# Reading a minibinder's interface with a HicB antitoxin

The starting design is a 73-residue minibinder that lays its fourth strand along a strand of its target, a HicB family antitoxin from Bacillota. Every structure and effect described here comes from computational prediction, not measurement.

Target sequence: MKTLDYYMGLNYKIEIVKDQTEGGYVLSVPELKGCLTCADNLEKGMELIKDAKKQWLMAALESKYQIMEPNALEDYSGQFKLRLPKSLHKDLAEKSKQEGISMNQYCLYLLSKNSSLPAENR

Starting binder sequence: SRETIRITKGNNTAYLIVIFRDGIFRLILFLARRTPNTGEVKLIVLAVYVTDSPRRARRIKARLIAQLEEDLN

Here is the predicted structure of the unmutated complex.
Amino acid sequence: MKTLDYYMGLNYKIEIVKDQTEGGYVLSVPELKGCLTCADNLEKGMELIKDAKKQWLMAALESKYQIMEPNALEDYSGQFKLRLPKSLHKDLAEKSKQEGISMNQYCLYLLSKNSSLPAENR
Amino acid sequence: SRETIRITKGNNTAYLIVIFRDGIFRLILFLARRTPNTGEVKLIVLAVYVTDSPRRARRIKARLIAQLEEDLN
């Protein structure tokens, strides 16, 4: 079983987005589901997100929860070709237009909503 | 200081642990699932939120509680 120090040494991505509602920044570790912080400046945000990452990993290791490593998706381009029945294609085109987004973005929303599973051991 | 909020439905118990130490709020949300045949409890990490803002901590705590009640139904 890999240790906390092993995971803390990996190069997990950190995502930073401006908080339009309260100001400042939201920082997250997208590869560690639910790991995030908010801060008024980026220097503090980087300190807090490292603390959040450590706490997330400690909790996951204690529960023997499988931990995604960074770059686990390196072998995947993120693209594939999908053939659809004509009626489904029409439906997706109409619904995406209603939402004001591309059909690709609408499909991504549907797939993400329905394919995402918590990392749980059954 | 430490606060624990617990919501149980069936074999699942959701915990929100709020820890305040050294000026930092740590909110840890996890699900404890009891395995019926062994009695073993497994913990699943759902979220970890860290902030130094009491206002943000209160808002996130309230949101997480509401989400837990909804998700367990």

The binder's Val48 and Val50 form backbone hydrogen bonds with the target between Gly34 and Thr37 and, along with Val45, rest against a target helix. Charged contacts flank this strand: the binder's Arg26 pairs with target Asp51, while Arg56 and Arg59 on the binder's helix reach target Glu22.

Each variant mutates the baseline, meaning the best binder so far, and is compared with it.

## 1. Isoleucine 24 to valine

Ile24, on the binder's third strand, leans on target Leu48. Following its mutation to valine, the binder is predicted to bind about as strongly as before.

Valine still reaches Leu48, so the missing methyl group seems dispensable. A hydrogen bond from the backbone of binder Leu43 to target Ser63 disappears at no evident cost. The baseline stays.

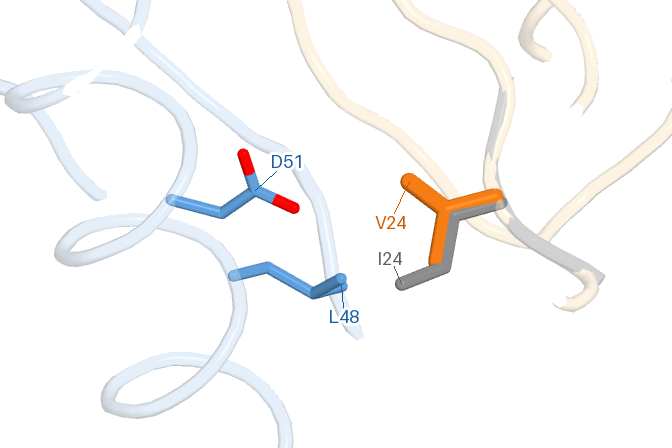
Isoleucine 24 (gray, the old side chain) to valine (orange, the new one), with target Leu48 and Asp51 in blue. These views use one predicted model apiece and draw its polar contacts as dashes; the text goes by what most predictions agree on, which may be fewer bonds.

## 2. Isoleucine 28 to valine, valine 50 to arginine

Ile28, on the third strand, has no lasting target contact, while Val50 pairs with the target strand and touches target Leu48 and Ala52. Predicted binding, given both mutations, drops sharply.

No reliable bound arrangement emerges. A long, charged arginine probably fits poorly in valine's nonpolar niche, though neither change is isolated.

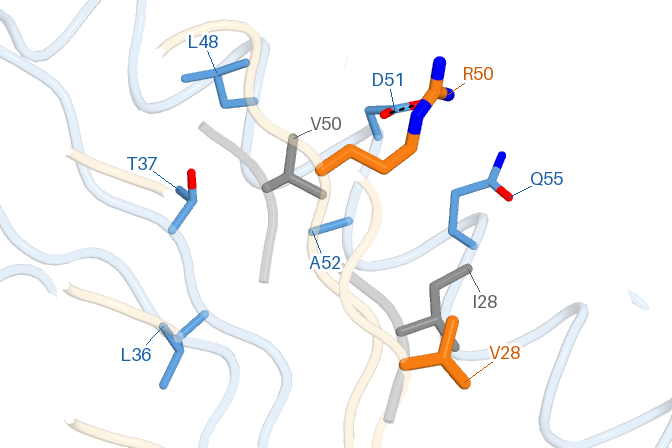
Valine 50 to arginine and isoleucine 28 to valine, with target Leu36, Thr37, Leu48 and Ala52.

## 3. Arginine 26 to glutamate

From the third strand, Arg26 forms a salt bridge with target Asp51 and lies against target Gln55. The bottom line on glutamate here: much poorer predicted binding.

The binder's placement becomes uncertain. Reversing the charge likely turns attraction to Asp51 into repulsion.

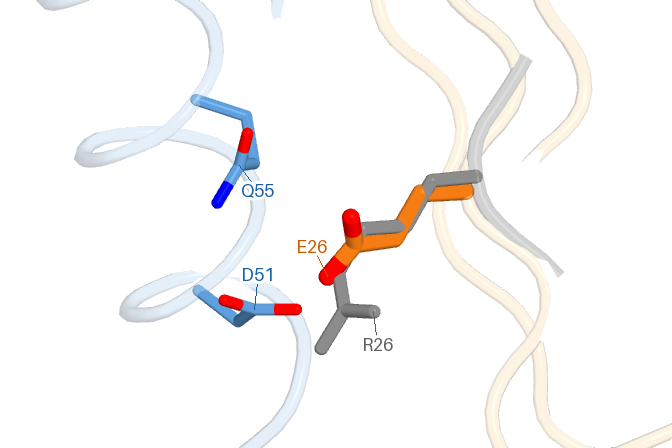
Arginine 26 to glutamate, with target Asp51 and Gln55.

## 4. Valine 48 to leucine

Val48 bonds through its backbone to target Gly34 and Leu36, and nestles among target Ala52, Gln55 and Trp56. With leucine in its place, the binder is expected to bind more weakly.

The prediction settles on no clear complex. Leucine is also nonpolar but reaches farther, and may push the paired strands apart.

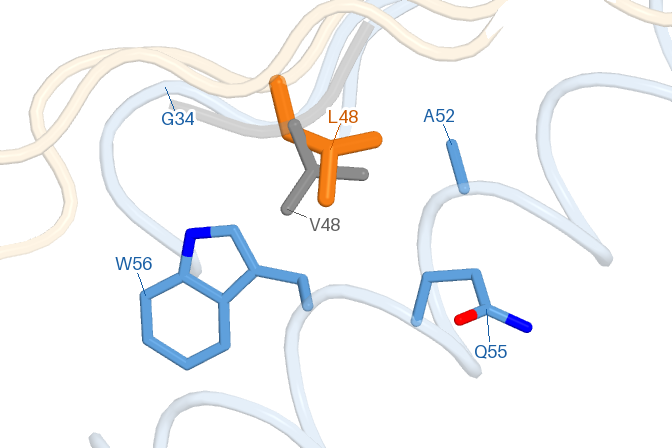
Valine 48 to leucine, with target Gly34, Ala52, Gln55 and Trp56.

## 5. Aspartate 52 to serine, arginine 56 to glycine

Asp52, in a binder loop, touches target Lys44. Arg56 forms salt bridges with target Glu22 and Asp40 and also contacts target Gly23 and Cys38. Computed binding, given this pair, falls steeply.

The new contacts cannot be trusted. Both mutations remove a charge that complements the target, and glycine may also loosen the binder's helix, so either could be responsible.

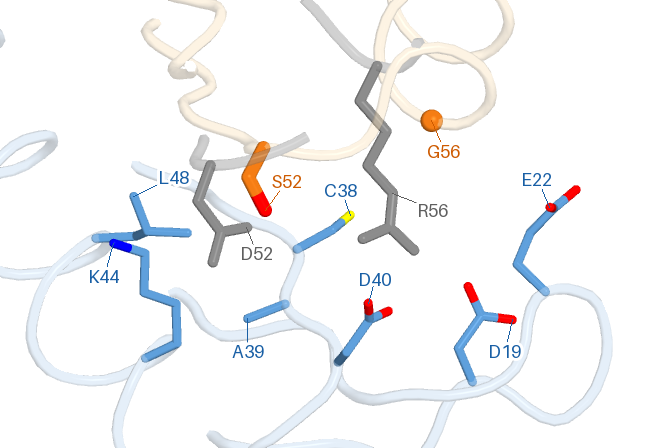
Arginine 56 to glycine and aspartate 52 to serine, with target Glu22, Cys38, Asp40 and Lys44.

## 6. Leucine 43 to phenylalanine, aspartate 52 to arginine

Leu43, on the fourth strand, touches and hydrogen-bonds to target Ser63, while Asp52 sits by target Lys44. The net result of mutating both is poorer predicted binding.

How this variant docks is unclear. Arginine beside a positively charged lysine is a plausible cause, but the phenylalanine could contribute.

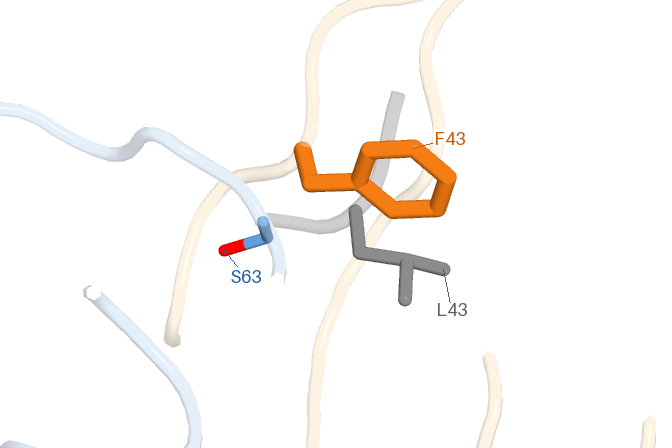
Leucine 43 to phenylalanine, with target Ser63.

## 7. Arginine 59 to lysine

Arg59, on the binder's helix, makes a salt bridge with target Glu22. After the swap to lysine, the modelled binder holds about as tightly as before.

Lysine keeps the bridge. The binder's Arg55 replaces Arg56 as another partner for Glu22, and its Leu43 loses the hydrogen bond to target Ser63. Neighboring positive charges seem able to cover for one another. The baseline is unchanged.

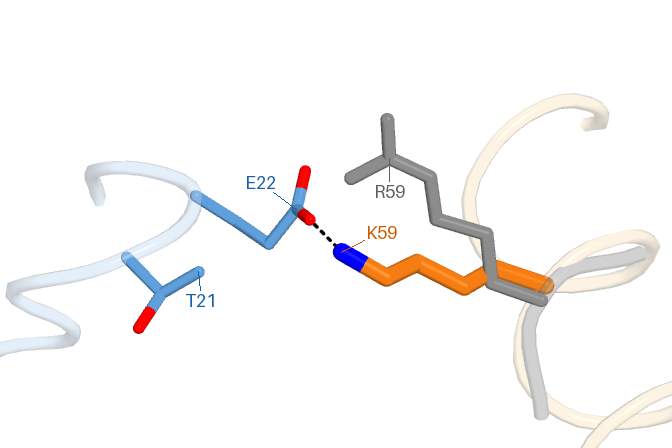
Arginine 59 to lysine, with target Thr21 and Glu22.

## 8. Arginine 33 to glutamate, leucine 43 to alanine

Arg33, on the third strand, has no consistent partner, and Leu43 rests on target Ser63. Predicted binding, given these mutations, stays about level.

Glu33 also finds no regular partner, and Ala43 only grazes target Ser63 and Tyr65. Bulk at position 43 appears optional. Neither mutation is kept.

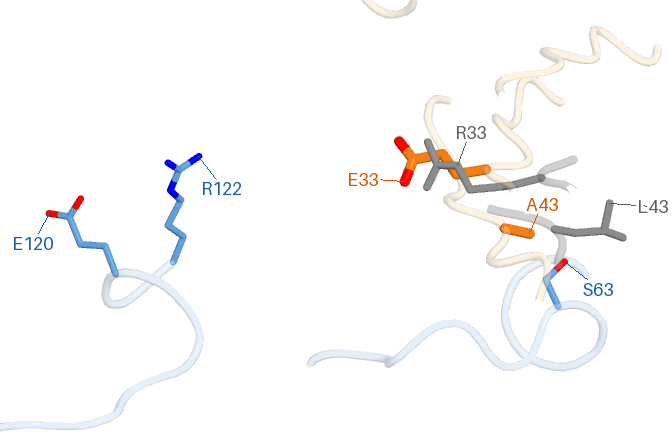
Leucine 43 to alanine and arginine 33 to glutamate, with target Ser63, Glu120 and Arg122.

## 9. Arginine 26 to lysine, valine 50 to phenylalanine

Arg26 pairs with target Asp51, and Val50 fits against target Leu48 and Ala52. The verdict on changing both: weaker computed binding.

There is no dependable structure to inspect. The ring may crowd the target helix, or the shorter lysine may reach Asp51 less well despite keeping the charge.

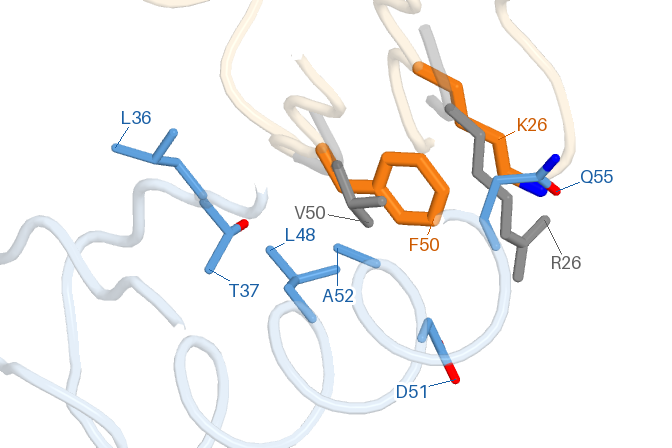
Valine 50 to phenylalanine and arginine 26 to lysine, with target Leu48, Asp51, Ala52 and Gln55.

## 10. Valine 50 to alanine, arginine 56 to alanine

Val50 contacts both strand and helix of the target, while Arg56 spans target Glu22 and Asp40. With both trimmed to alanine, the binder is predicted to bind more weakly.

Its position on the target is unresolved. Lost nonpolar packing, lost salt bridges or both could explain the decline.

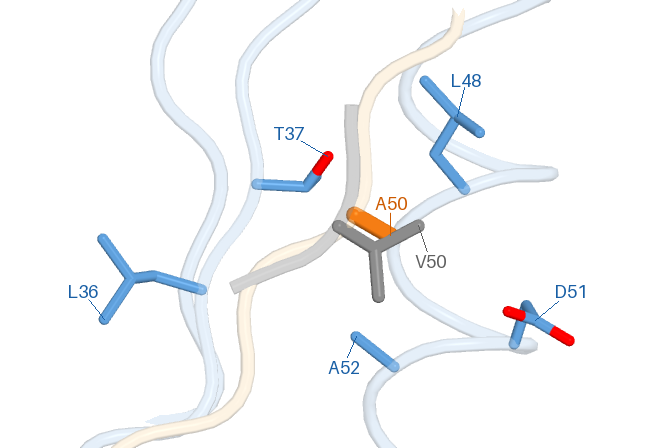
Valine 50 to alanine, with target Leu36, Thr37, Leu48 and Ala52.

## 11. Aspartate 52 to tyrosine

Here Asp52, the loop residue next to target Lys44, changes alone. Expected binding, given the tyrosine, drops.

No convincing complex forms in the prediction. The loop may need a negative charge near Lys44, an idea consistent with the serine and arginine variants too.

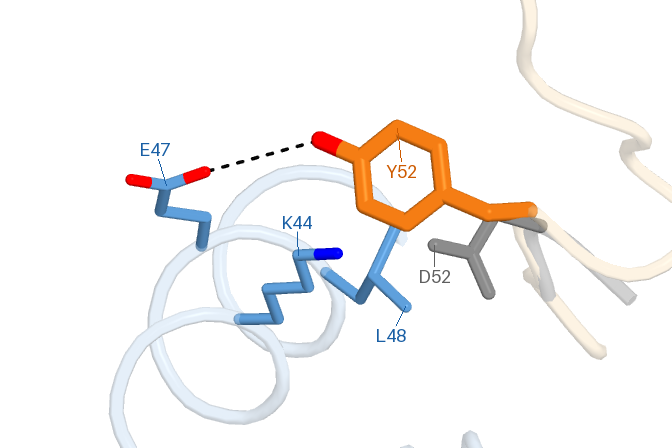
Aspartate 52 to tyrosine, with target Lys44, Glu47 and Leu48.

## 12. Valine 48 to leucine, arginine 59 to tyrosine

Val48 sits against target Ala52, Gln55 and Trp56, and Arg59 pairs with target Glu22. The bottom line on this combination: far poorer predicted binding.

The bound geometry is again uncertain. The loss exceeds that from leucine alone, suggesting that tyrosine adds a penalty, perhaps by removing the charge that lysine preserves in variant 7.

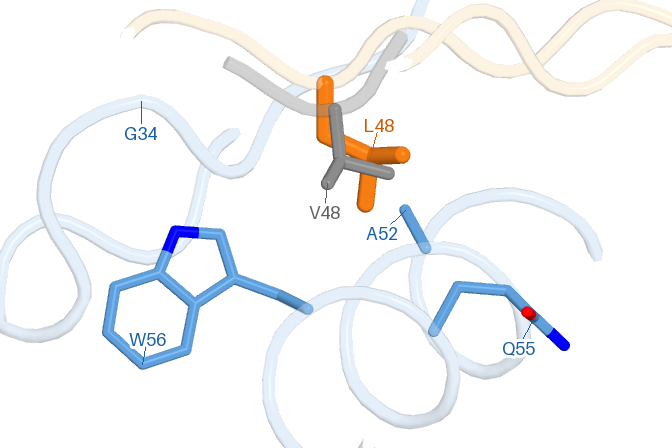
Valine 48 to leucine, with target Gly34, Ala52, Gln55 and Trp56.

## 13. Leucine 43 to tyrosine, tyrosine 49 to phenylalanine

On the fourth strand, Leu43 meets target Ser63, and Tyr49 covers target Leu36 and Cys38. Following both mutations, the binder is predicted to bind more strongly, and this variant becomes the baseline.

Tyr43 touches Ser63 without the backbone hydrogen bond. Phe49 adds target Thr37 to its contacts, and the binder's Val45 now reaches target Tyr65. Shedding a hydroxyl may suit the largely nonpolar patch under position 49, but the gain belongs to the pair.

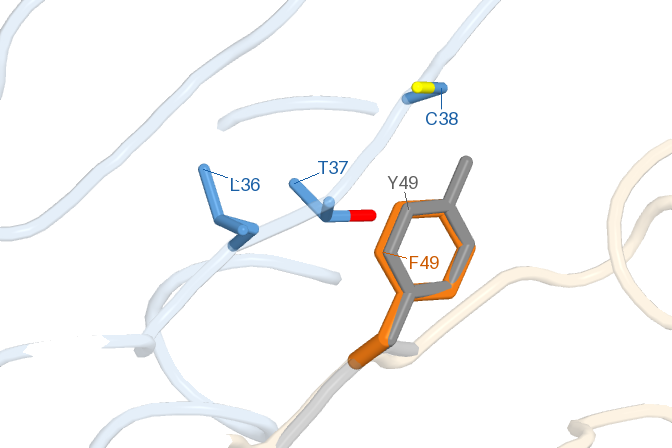
Tyrosine 49 to phenylalanine, with target Leu36, Thr37 and Cys38.

## 14. Isoleucine 44 to serine

Ile44, also on the fourth strand, lies against Tyr65 in a target loop. Modelled binding, given serine here, rises, and the mutation is carried forward.

Ser44 touches the same tyrosine, so the contacts do not explain the improvement.

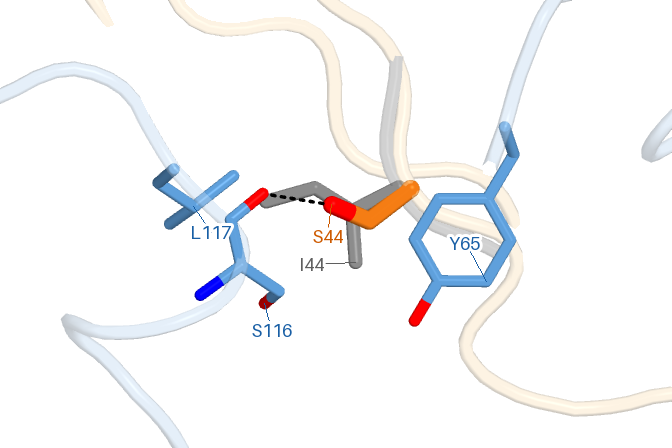
Isoleucine 44 to serine, with the old binder overlaid on the new pose, beside target Tyr65, Ser116 and Leu117.

## 15. Valine 18 to isoleucine, arginine 56 to phenylalanine

Val18, on the second strand, makes no persistent target contact. Arg56 bridges to target Glu22 and Asp40, bonds to the backbone of target Gly23, and rests on target Cys38 and Ala39. The net result: predicted binding is essentially unaffected, and the baseline stays.

Ile18 remains unengaged. Phe56 gives up the polar interactions but still covers Cys38 and Ala39, suggesting that packing can stand in for charge here.

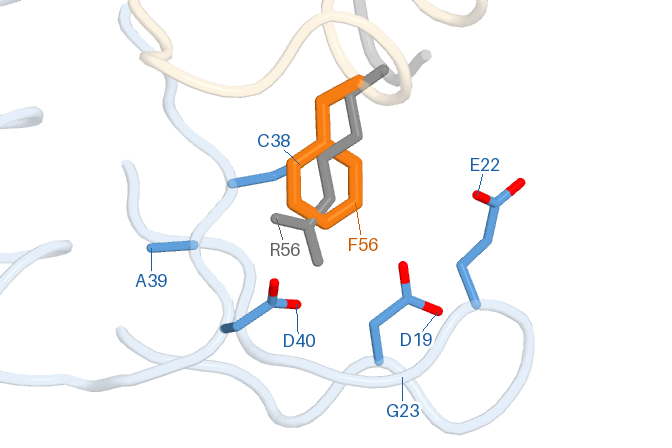
Arginine 56 to phenylalanine, with target Glu22, Gly23, Cys38, Ala39 and Asp40.

## 16. Phenylalanine 30 to isoleucine, threonine 35 to asparagine

Both positions are on the third strand, where Phe30 touches target Ala59 and Thr35 has no stable partner. After these mutations, the binder is expected to bind more strongly, and both join the baseline.

Ile30 only brushes target Ala59 and Ser63, and Asn35 gains no lasting contact. The interface offers no clear explanation, although an effect on the binder's own fold is possible.

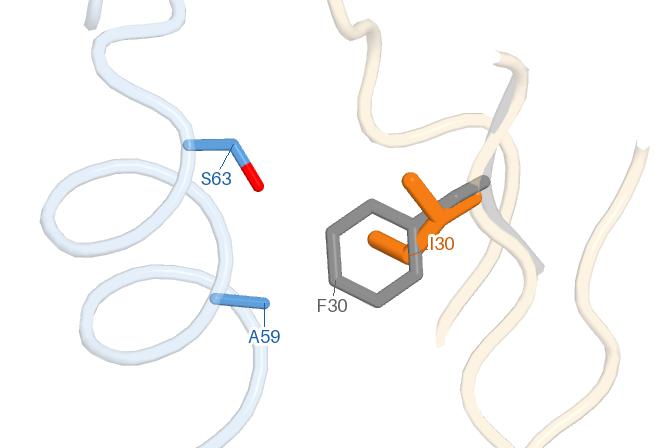
Phenylalanine 30 to isoleucine, with target Ala59 and Ser63.

## 17. Isoleucine 24 to asparagine, isoleucine 60 to histidine

In the current baseline, Ile24 just skims target Asp51, and Ile60 on the binder's helix has no regular target contact. Computed binding, given the two mutations, rises. Both are kept.

Asn24 hydrogen-bonds to Asp51, while His60 lightly touches target Leu36. An amide plausibly suits an acidic neighbor better than a hydrocarbon does, though histidine may share the credit.

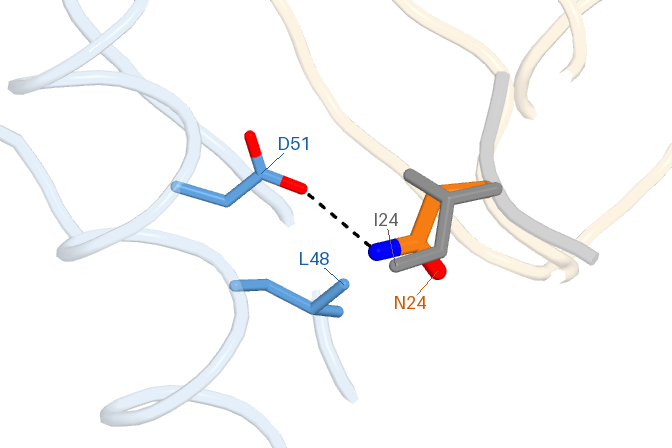
Isoleucine 24 to asparagine, with target Leu48 and Asp51.

## 18. Valine 50 to tyrosine

Val50 bonds through its backbone to target Leu36 and Thr37, and now sits against target Asp51 and Ala52. The verdict on tyrosine: much poorer predicted binding, so valine stays.

The variant cannot be placed with confidence. A large ring probably obstructs strand pairing, in keeping with the losses in variants carrying arginine or phenylalanine here.

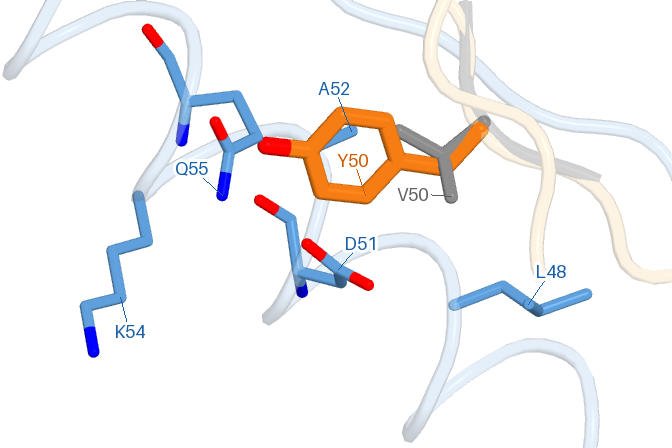
Valine 50 to tyrosine, with the variant overlaid on the earlier design's pose, beside target Leu48, Asp51, Ala52 and Gln55.

## What this target wants from a binder

The best design is variant 17, whose predicted binding is far better than that of the start. It carries Asn24, Ile30, Asn35, Tyr43, Ser44, Phe49 and His60.

Final binder sequence: SRETIRITKGNNTAYLIVIFRDGNFRLILILARRNPNTGEVKYSVLAVFVTDSPRRARRHKARLIAQLEEDLN

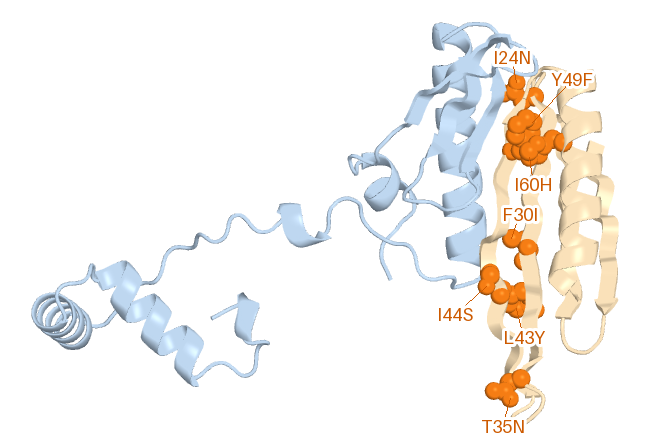
The final complex, with the target in pale blue, the binder in pale orange and side chains that differ from the start as orange spheres.

The predictions favor a binder strand that pairs with the target's backbone at Gly34 and Leu36 and presents compact, nonpolar side chains to its helix. Valine at binder positions 48 and 50 fares better than every variant that replaces it. Alongside, the binder's Phe49 covers the target strand, and its Val45, never varied, contacts target Trp56, Ala59, Ala60 and Tyr65.

Around that core, they favor complementary polar groups: binder Arg26 and Asn24 facing target Asp51, binder Asp52 beside target Lys44, and positive residues on the binder's helix near target Glu22. There is room for variety, since binder position 59 accepts lysine, 56 tolerates phenylalanine, 43 takes small or large side chains, and 44 does better with serine than isoleucine.

The changes to avoid, according to the predictions, are extra bulk at binder positions 48 and 50, a negative charge at 26, and loss of the aspartate at 52.